# Designing a minibinder against a Paenibacillus DUF2642 protein

The target is a DUF2642 domain-containing protein from Paenibacillus.

Target sequence: MYQSRINRLSAEISRLTDFTNQIRNDVNILQAQVSALATAPGIRDVLLARLNTSIVVETDAGAISGTLIEVGTDYVAILEPTGAIVLVPLTDINTFV

Starting binder sequence: SEEILAFGRVLYETVAAPDPNIIVRIRRASENVFIATLEKNGVLLRKFRLRYDPETEILYIFEIYPDGREELVAARIVPLN

Folding the sequences together gives this model.
Amino acid sequence: MYQSRINRLSAEISRLTDFTNQIRNDVNILQAQVSALATAPGIRDVLLARLNTSIVVETDAGAISGTLIEVGTDYVAILEPTGAIVLVPLTDINTFV
Amino acid sequence: SEEILAFGRVLYETVAAPDPNIIVRIRRASENVFIATLEKNGVLLRKFRLRYDPETEILYIFEIYPDGREELVAARIVPLN
Repeated sequence: MYQSRINRLSAEISRLTDFTNQIRNDVNILQAQVSALATAPGIRDVLLARLNTSIVVETDAGAISGTLIEVGTDYVAILEPTGAIVLVPLTDINTFV
Repeated sequence: SEEILAFGRVLYETVAAPDPNIIVRIRRASENVFIATLEKNGVLLRKFRLRYDPETEILYIFEIYPDGREELVAARIVPLN
């Protein structure tokens, strides 16, 4: 009797934990989508398709050239040929090629 | 390159994320030492030395001022495994 109830409670706790983690992931995804829409519609989706490829990102301060290694919630990370990593806010991206 | 990205993210969250249009640039200076800059509109705003202790997994973030003084501004646990 008690072992059966303990097993059921453990399963319920695991399901709640999984559900909570799913909600956190969904919120993170939605926040990224809102940030991308604020800069340009679909920009994050296009950048995700370019992951691990060469990119040149234009900002008001100039061009940043390198490999797109990460598309974060509100930024992209570009690996420059020098080995430096540049984190550029999505809102700072005017265009890219 | 995974280490540099992880430390860049931590620096971004610690000092840049509240201010739009801050660009963070980070590079490795030696095995456990990294140099980072924050720029806005092409102008250097702040400079940092990051020192990682792999035994404790603590990243120490020092700000480097224009006169060369350094000040510890944050210490963050950054697991890499």

All structures and binding effects here are computed predictions that only experiments could confirm.

## Trial 1

Binder Tyr12, in the first helix, rests against target Tyr75 and Leu87. What does Y12I do?

The mutation is computed to be unfavorable, so the starting design remains the incumbent. The variant cannot be placed reliably on the target. Isoleucine is hydrophobic, but probably lacks the reach and flat face that the ring offers these two residues.

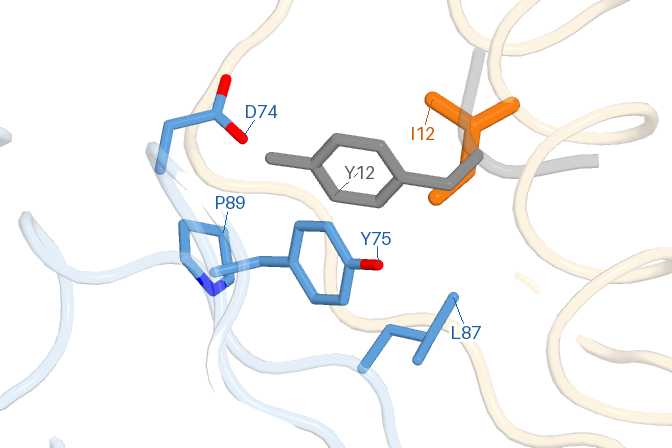
Y12I is shown with the old side chain in gray, the new one in orange, and target Asp74, Tyr75, Leu87 and Pro89 in blue. Each close-up shows one of several predicted models, with close polar atoms joined by dashes; only those that persist from model to model count as bonds in the text.

## Trial 2

Binder Ile4, in the first helix, lies against target Ile85, while binder loop residue Asn41 grazes target Ala61. How does I4T/N41M fare?

This variant is a far poorer predicted binder and is dropped. No dependable binding arrangement emerges. Small, polar threonine may cover Ile85 badly, although its effect cannot be separated from that of N41M.

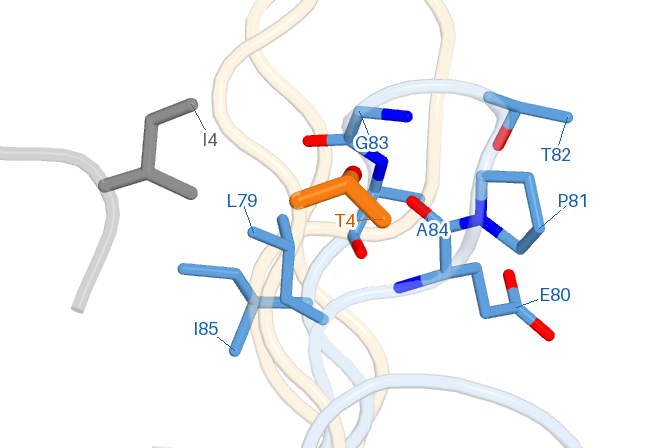
I4T is overlaid on the earlier design's pose, near target Glu80, Ala84 and Ile85.

## Trial 3

In the first helix, binder Leu5 contacts target Ile69, Glu70 and Ile85, and binder Tyr12 meets target Tyr75 and Leu87. What follows from L5M/Y12H?

The pair is computed to be strongly unfavorable, and the incumbent stays. The variant's position on the target is uncertain. A more flexible methionine and a smaller, more polar ring could each loosen the helix's hydrophobic face.

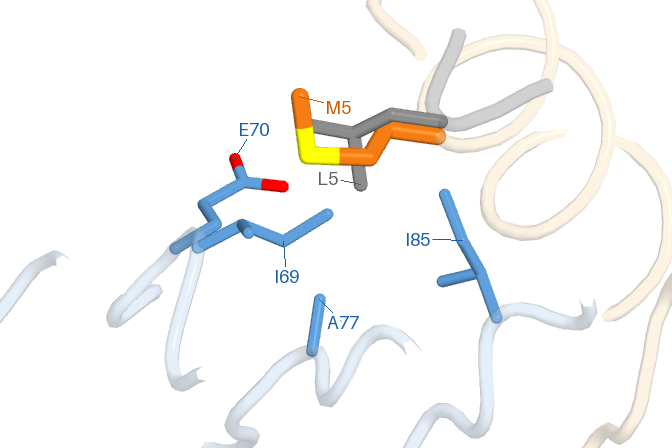
L5M appears with target Ile69, Glu70, Ala77 and Ile85.

## Trial 4

Binder Ile4 touches target Ile85, whereas binder Glu39, in the second strand, has no consistent partner on the target. What is the effect of I4K/E39W?

The result is a much poorer predicted binder, which is discarded. Again, no trustworthy complex is modelled. Both threonine and lysine bring polarity to position 4, suggesting that Ile85 needs a hydrophobic neighbor, but neither mutation is tested alone.

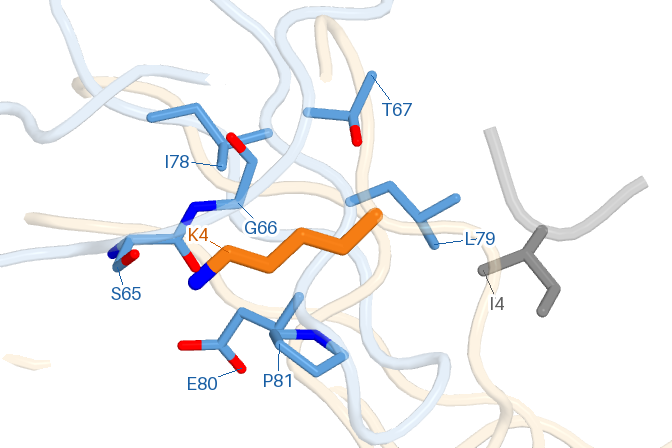
I4K is overlaid on the earlier design's pose, with target Thr67, Ile78, Leu79 and Glu80 among the residues drawn.

## Trial 5

Binder Asn21 sits in a loop and brushes target Pro89, Thr91 and Asp92. How does N21G compare with the incumbent?

It is computed to be favorable, and the variant becomes the incumbent. Gly21 keeps only faint contact with Pro89 and Asp92. With no new interaction to explain the gain, one possibility is that glycine lets the loop turn with less strain.

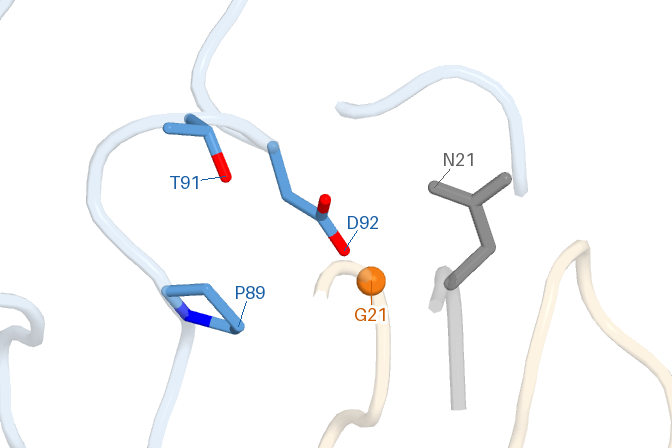
N21G is shown beside target Pro89, Thr91 and Asp92.

## Trial 6

Binder loop residue Ala17 makes no lasting contact with the target. What happens with A17R?

The variant is a better predicted binder, so A17R is carried forward with N21G. Arg17 lies against target Asp74 and forms a salt bridge with it. The long, positive side chain probably helps by reaching a carboxylate that alanine leaves unused.

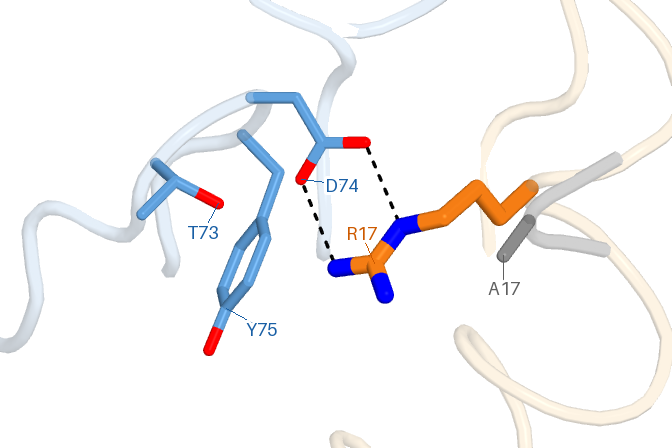
A17R is shown with target Thr73, Asp74 and Tyr75.

## Trial 7

Binder Leu5 contacts target Ile69, Glu70 and Ile85. Binder Arg25, in the first strand, forms a salt bridge with target Glu80 and leans on target Val86. What does L5M/R25I do?

Together the mutations are computed to be strongly unfavorable, and neither is kept. Met5 retains Ile69 and Glu70 but loses Ile85, while Ile25 retains Val86 without the salt bridge. Packing also disappears between binder Arg17 and target Asp74, and between binder Ile23 and target Val88. The missing charge pair is a plausible cause, but L5M appears in trial 3 too and may contribute.

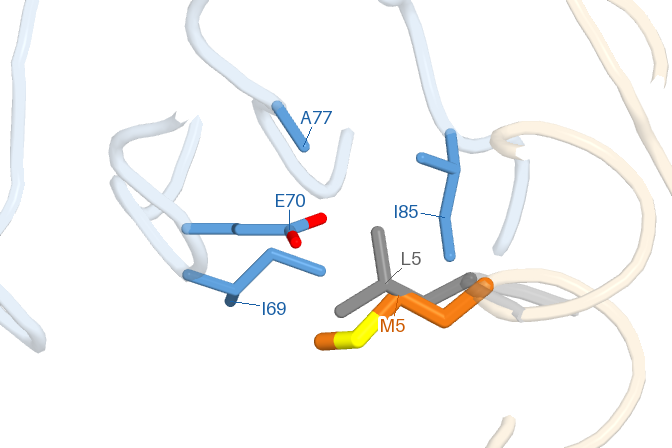
L5M is drawn among target Ile69, Glu70, Ala77 and Ile85.

## Trial 8

Binder Arg17 engages target Asp74 through both packing and a salt bridge. How does R17M fare?

A far poorer predicted binder results, and arginine stays. Met17 only skims Asp74. Since methionine is long but neutral, the comparison suggests that length alone cannot replace arginine's charged, hydrogen-bonding tip.

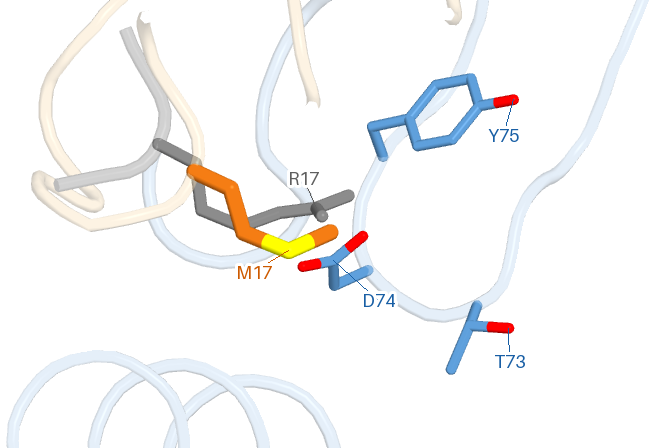
R17M appears beside target Thr73, Asp74 and Tyr75.

## Trial 9

Binder Ile26, in the first strand, sits against target Ile85 and shares a backbone hydrogen bond with it. Binder Ile77, in the fifth strand, has no stable target contact. What comes of I26L/I77P?

The combination is computed to be favorable, and both mutations enter the incumbent. Leu26 preserves both interactions with Ile85, Pro77 gains no partner, and binder Leu5 loses its packing against Ile85. These contacts do not explain the gain. Leucine may fit better or proline may alter the fold, but neither can be credited separately.

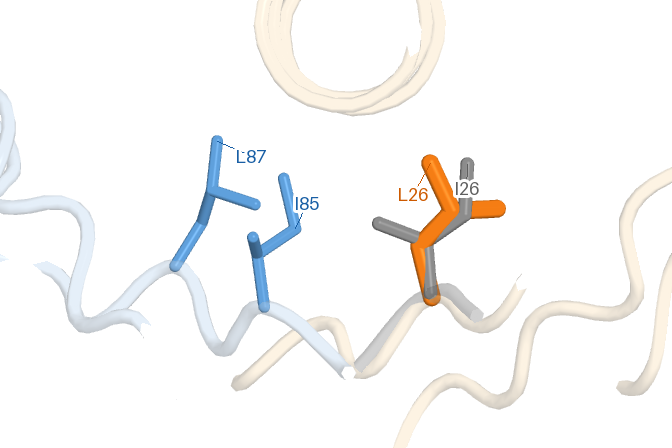
I26L is shown with target Ile85 and Leu87.

## Trial 10

Neither binder Thr14, in the first helix, nor binder Pro18, in the following loop, consistently touches the target. Does T14A/P18G matter?

The variant is a poorer predicted binder and is set aside. Neither new residue engages the target, although binder Arg9 gains packing against target Glu70 and the backbone of binder Gly21 hydrogen-bonds to target Asp92. The cost may therefore lie within the binder, perhaps in a looser loop.

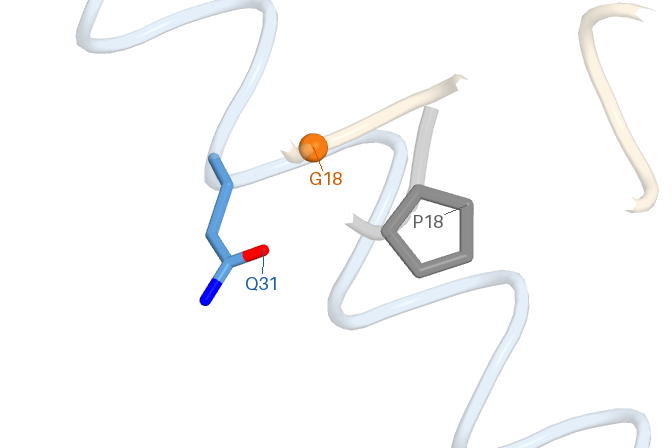
P18G is shown with target Gln31, with the old binder overlaid on the new pose.

## Trial 11

Binder Pro18 follows Arg17 in the loop and has no regular target partner. What does P18G do alone?

By itself it is also computed to be unfavorable, so proline remains. Gly18 makes no persistent contact, while binder Tyr12 picks up target Pro89 and the hydrogen bond from binder Gly21 to target Asp92 appears again. P18G could thus account for the previous result. Proline restricts the backbone and may hold the loop ready for binding, a benefit that added contacts need not replace.

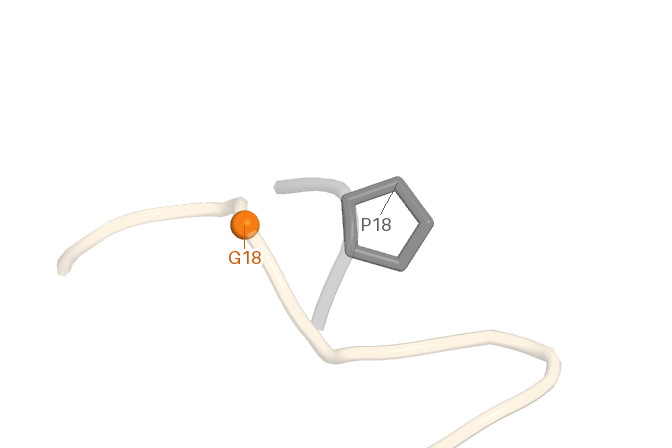
P18G is shown with no target residue near enough to draw.

## Trial 12

Binder Arg17 pairs with target Asp74, and binder Arg27, in the first strand, rests on target Ala84. How does R17K/R27V compare?

It is a poorer predicted binder than the incumbent, which keeps both arginines. Lys17 hardly contacts Asp74, while Val27 still meets Ala84. Binder Arg9 gains packing against target Glu70, but binder Val24 and Leu26 lose theirs against target Leu87 and Ile85, respectively. Lysine may lack the reach and geometry for the salt bridge, though R27V could also unsettle the strand.

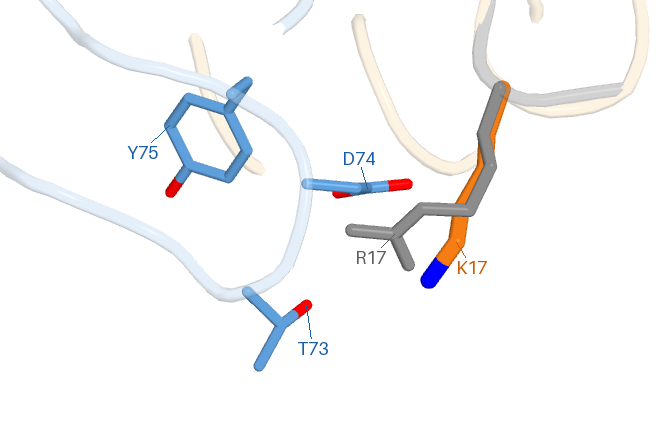
R17K is drawn with target Thr73, Asp74 and Tyr75.

## Trial 13

Binder Asn41 makes glancing contact with target Ala61 from a loop. What is the effect of N41G?

The mutation is computed to be roughly neutral and is not adopted. Gly41 touches Ala61 just as lightly, suggesting that the asparagine side chain contributes little at this edge of the interface.

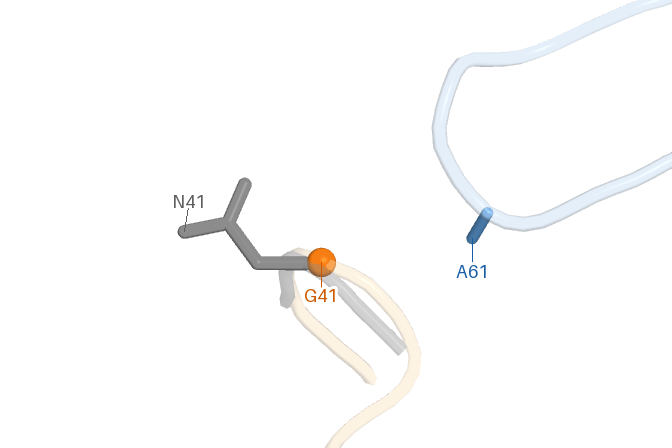
N41G appears near target Ala61, with the old binder overlaid on the new pose.

## Trial 14

Binder Arg9, in the first helix, forms a salt bridge with target Glu70. What happens with R9Q?

This change is computed to be unfavorable, leaving the incumbent in place. Gln9 has only marginal contact with target Glu70, Tyr75 and Leu87. Glutamine can form hydrogen bonds but is shorter and uncharged, so the lost salt bridge is the likely cost.

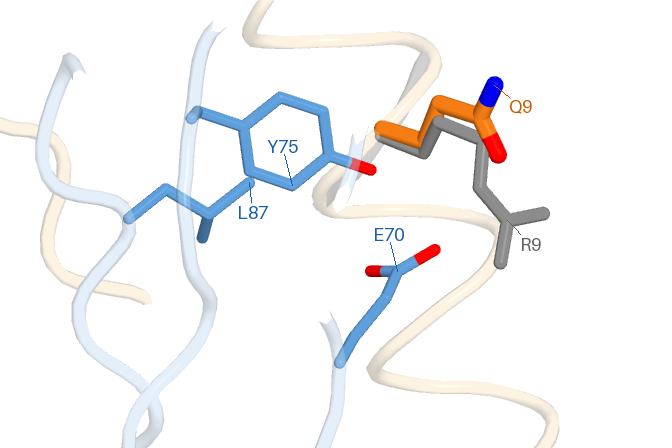
R9Q is shown with target Glu70, Tyr75 and Leu87, with the old binder overlaid on the new pose.

## Trial 15

Binder Thr56 lies in a loop without sustained target contact. How does T56E fare?

Predicted binding is about the same, and threonine is retained. Glu56 finds no target partner either, which probably explains why the added charge is tolerated. Binder Leu26 loses its packing against target Ile85 without an evident penalty.

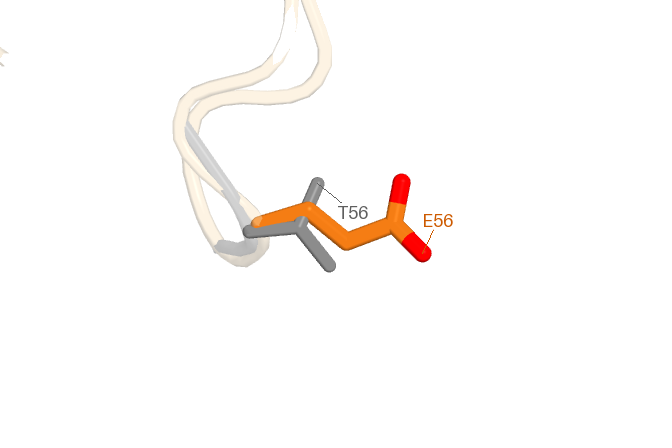
T56E is shown with the old binder overlaid on the new pose and no target residue close enough to draw.

## Trial 16

Binder Gly8, in the first helix, only just reaches target Ile85 and Leu87. What does G8I do?

The variant is a poorer predicted binder, so glycine stays. Ile8 settles against both residues, binder Leu5 regains target Ile85, and binder Tyr12 gains packing and a hydrogen bond with target Asp74. However, binder Val24 and Leu26 lose their packing against target Leu87 and Ile85, respectively. The bulky side chain may crowd the first strand off the hydrophobic patch it shares with the helix.

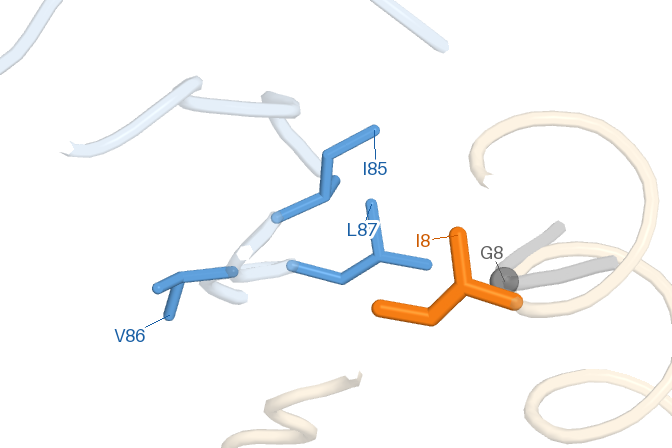
G8I appears with target Ile85, Val86 and Leu87.

## Trial 17

Binder Tyr65, in the fourth strand, has no persistent contact with the target. What follows from Y65H?

The computed effect is essentially neutral, and the incumbent is unchanged. His65 likewise has no target partner, so the choice between these rings probably matters little to the interface.

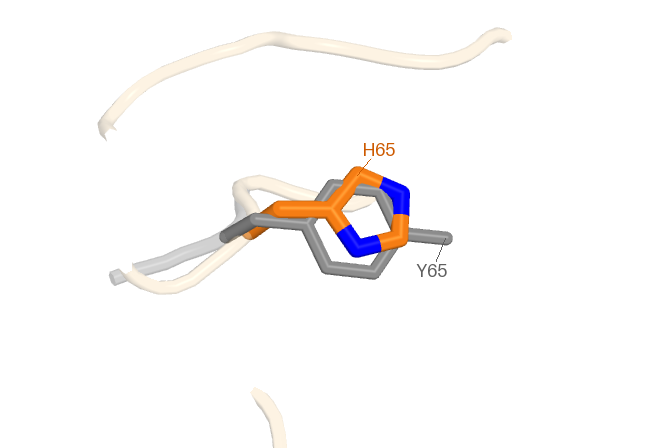
Y65H is shown without target residues, as none lies close enough.

## Trial 18

Binder Ile23, in the first strand, rests against target Val88. How does I23M compare?

The variant is a comparable predicted binder and does not replace the incumbent. Met23 reaches target Ile64 and Val86 as well as Val88. The broader contact may be offset by the cost of ordering a more flexible side chain.

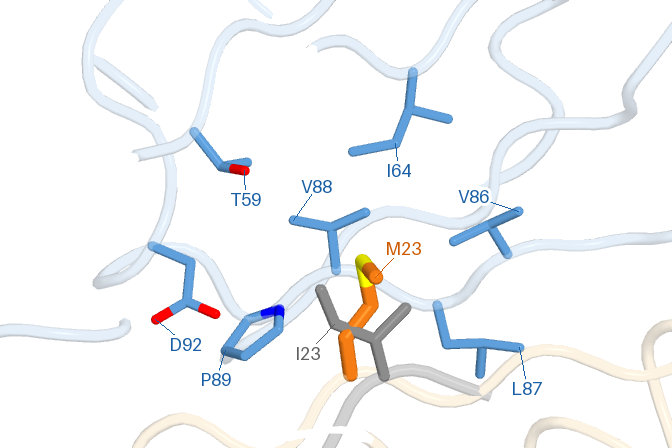
I23M is shown with nearby target residues including Ile64, Val86 and Val88.

## The resulting design

The best design carries A17R/N21G/I26L/I77P. It is a far better predicted binder than the starting design, and its interface is modelled with confidence.

Final binder sequence: SEEILAFGRVLYETVARPDPGIIVRLRRASENVFIATLEKNGVLLRKFRLRYDPETEILYIFEIYPDGREELVAARPVPLN

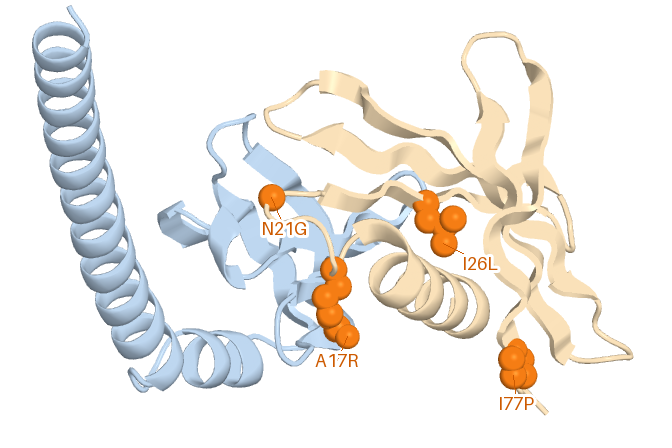
The whole final complex is shown with the target in pale blue, the binder in pale orange, and side chains that differ from the start as orange spheres.

## What this target wants from a binder

The predictions favor a binder strand paired with the target's strand, with backbone hydrogen bonds from binder Val24 to target Leu87 and from binder Leu26 to target Ile85. Both positions also supply aliphatic packing. Beside them, binder position 23 accepts isoleucine or methionine against target Val88, and binder Arg27 covers target Ala84.

The first helix completes the hydrophobic surface. The favored arrangement puts binder Ile4 against target Ile85, binder Leu5 against target Ile69 and Glu70, and the ring of binder Tyr12 against target Tyr75 and Leu87. Glycine at binder position 8 appears to leave room for the strand.

Around this core, the predictions favor arginines facing acidic residues: binder Arg9, Arg17 and Arg25 pair with target Glu70, Asp74 and Glu80, respectively. Single mutations support the first two pairs, while the role of Arg25 is less certain. In the binder's connecting loop, Pro18 and Gly21 are preferred, probably for their effects on backbone shape. Pro77 arrives together with Leu26, so its own value is unknown.

The predictions argue against removing those salt bridges, replacing the Tyr12 ring with isoleucine, putting glycine at position 18 or adding bulk at position 8, and more tentatively against polar residues at position 4. Extra contacts alone do not ensure better predicted binding, especially when they displace existing packing.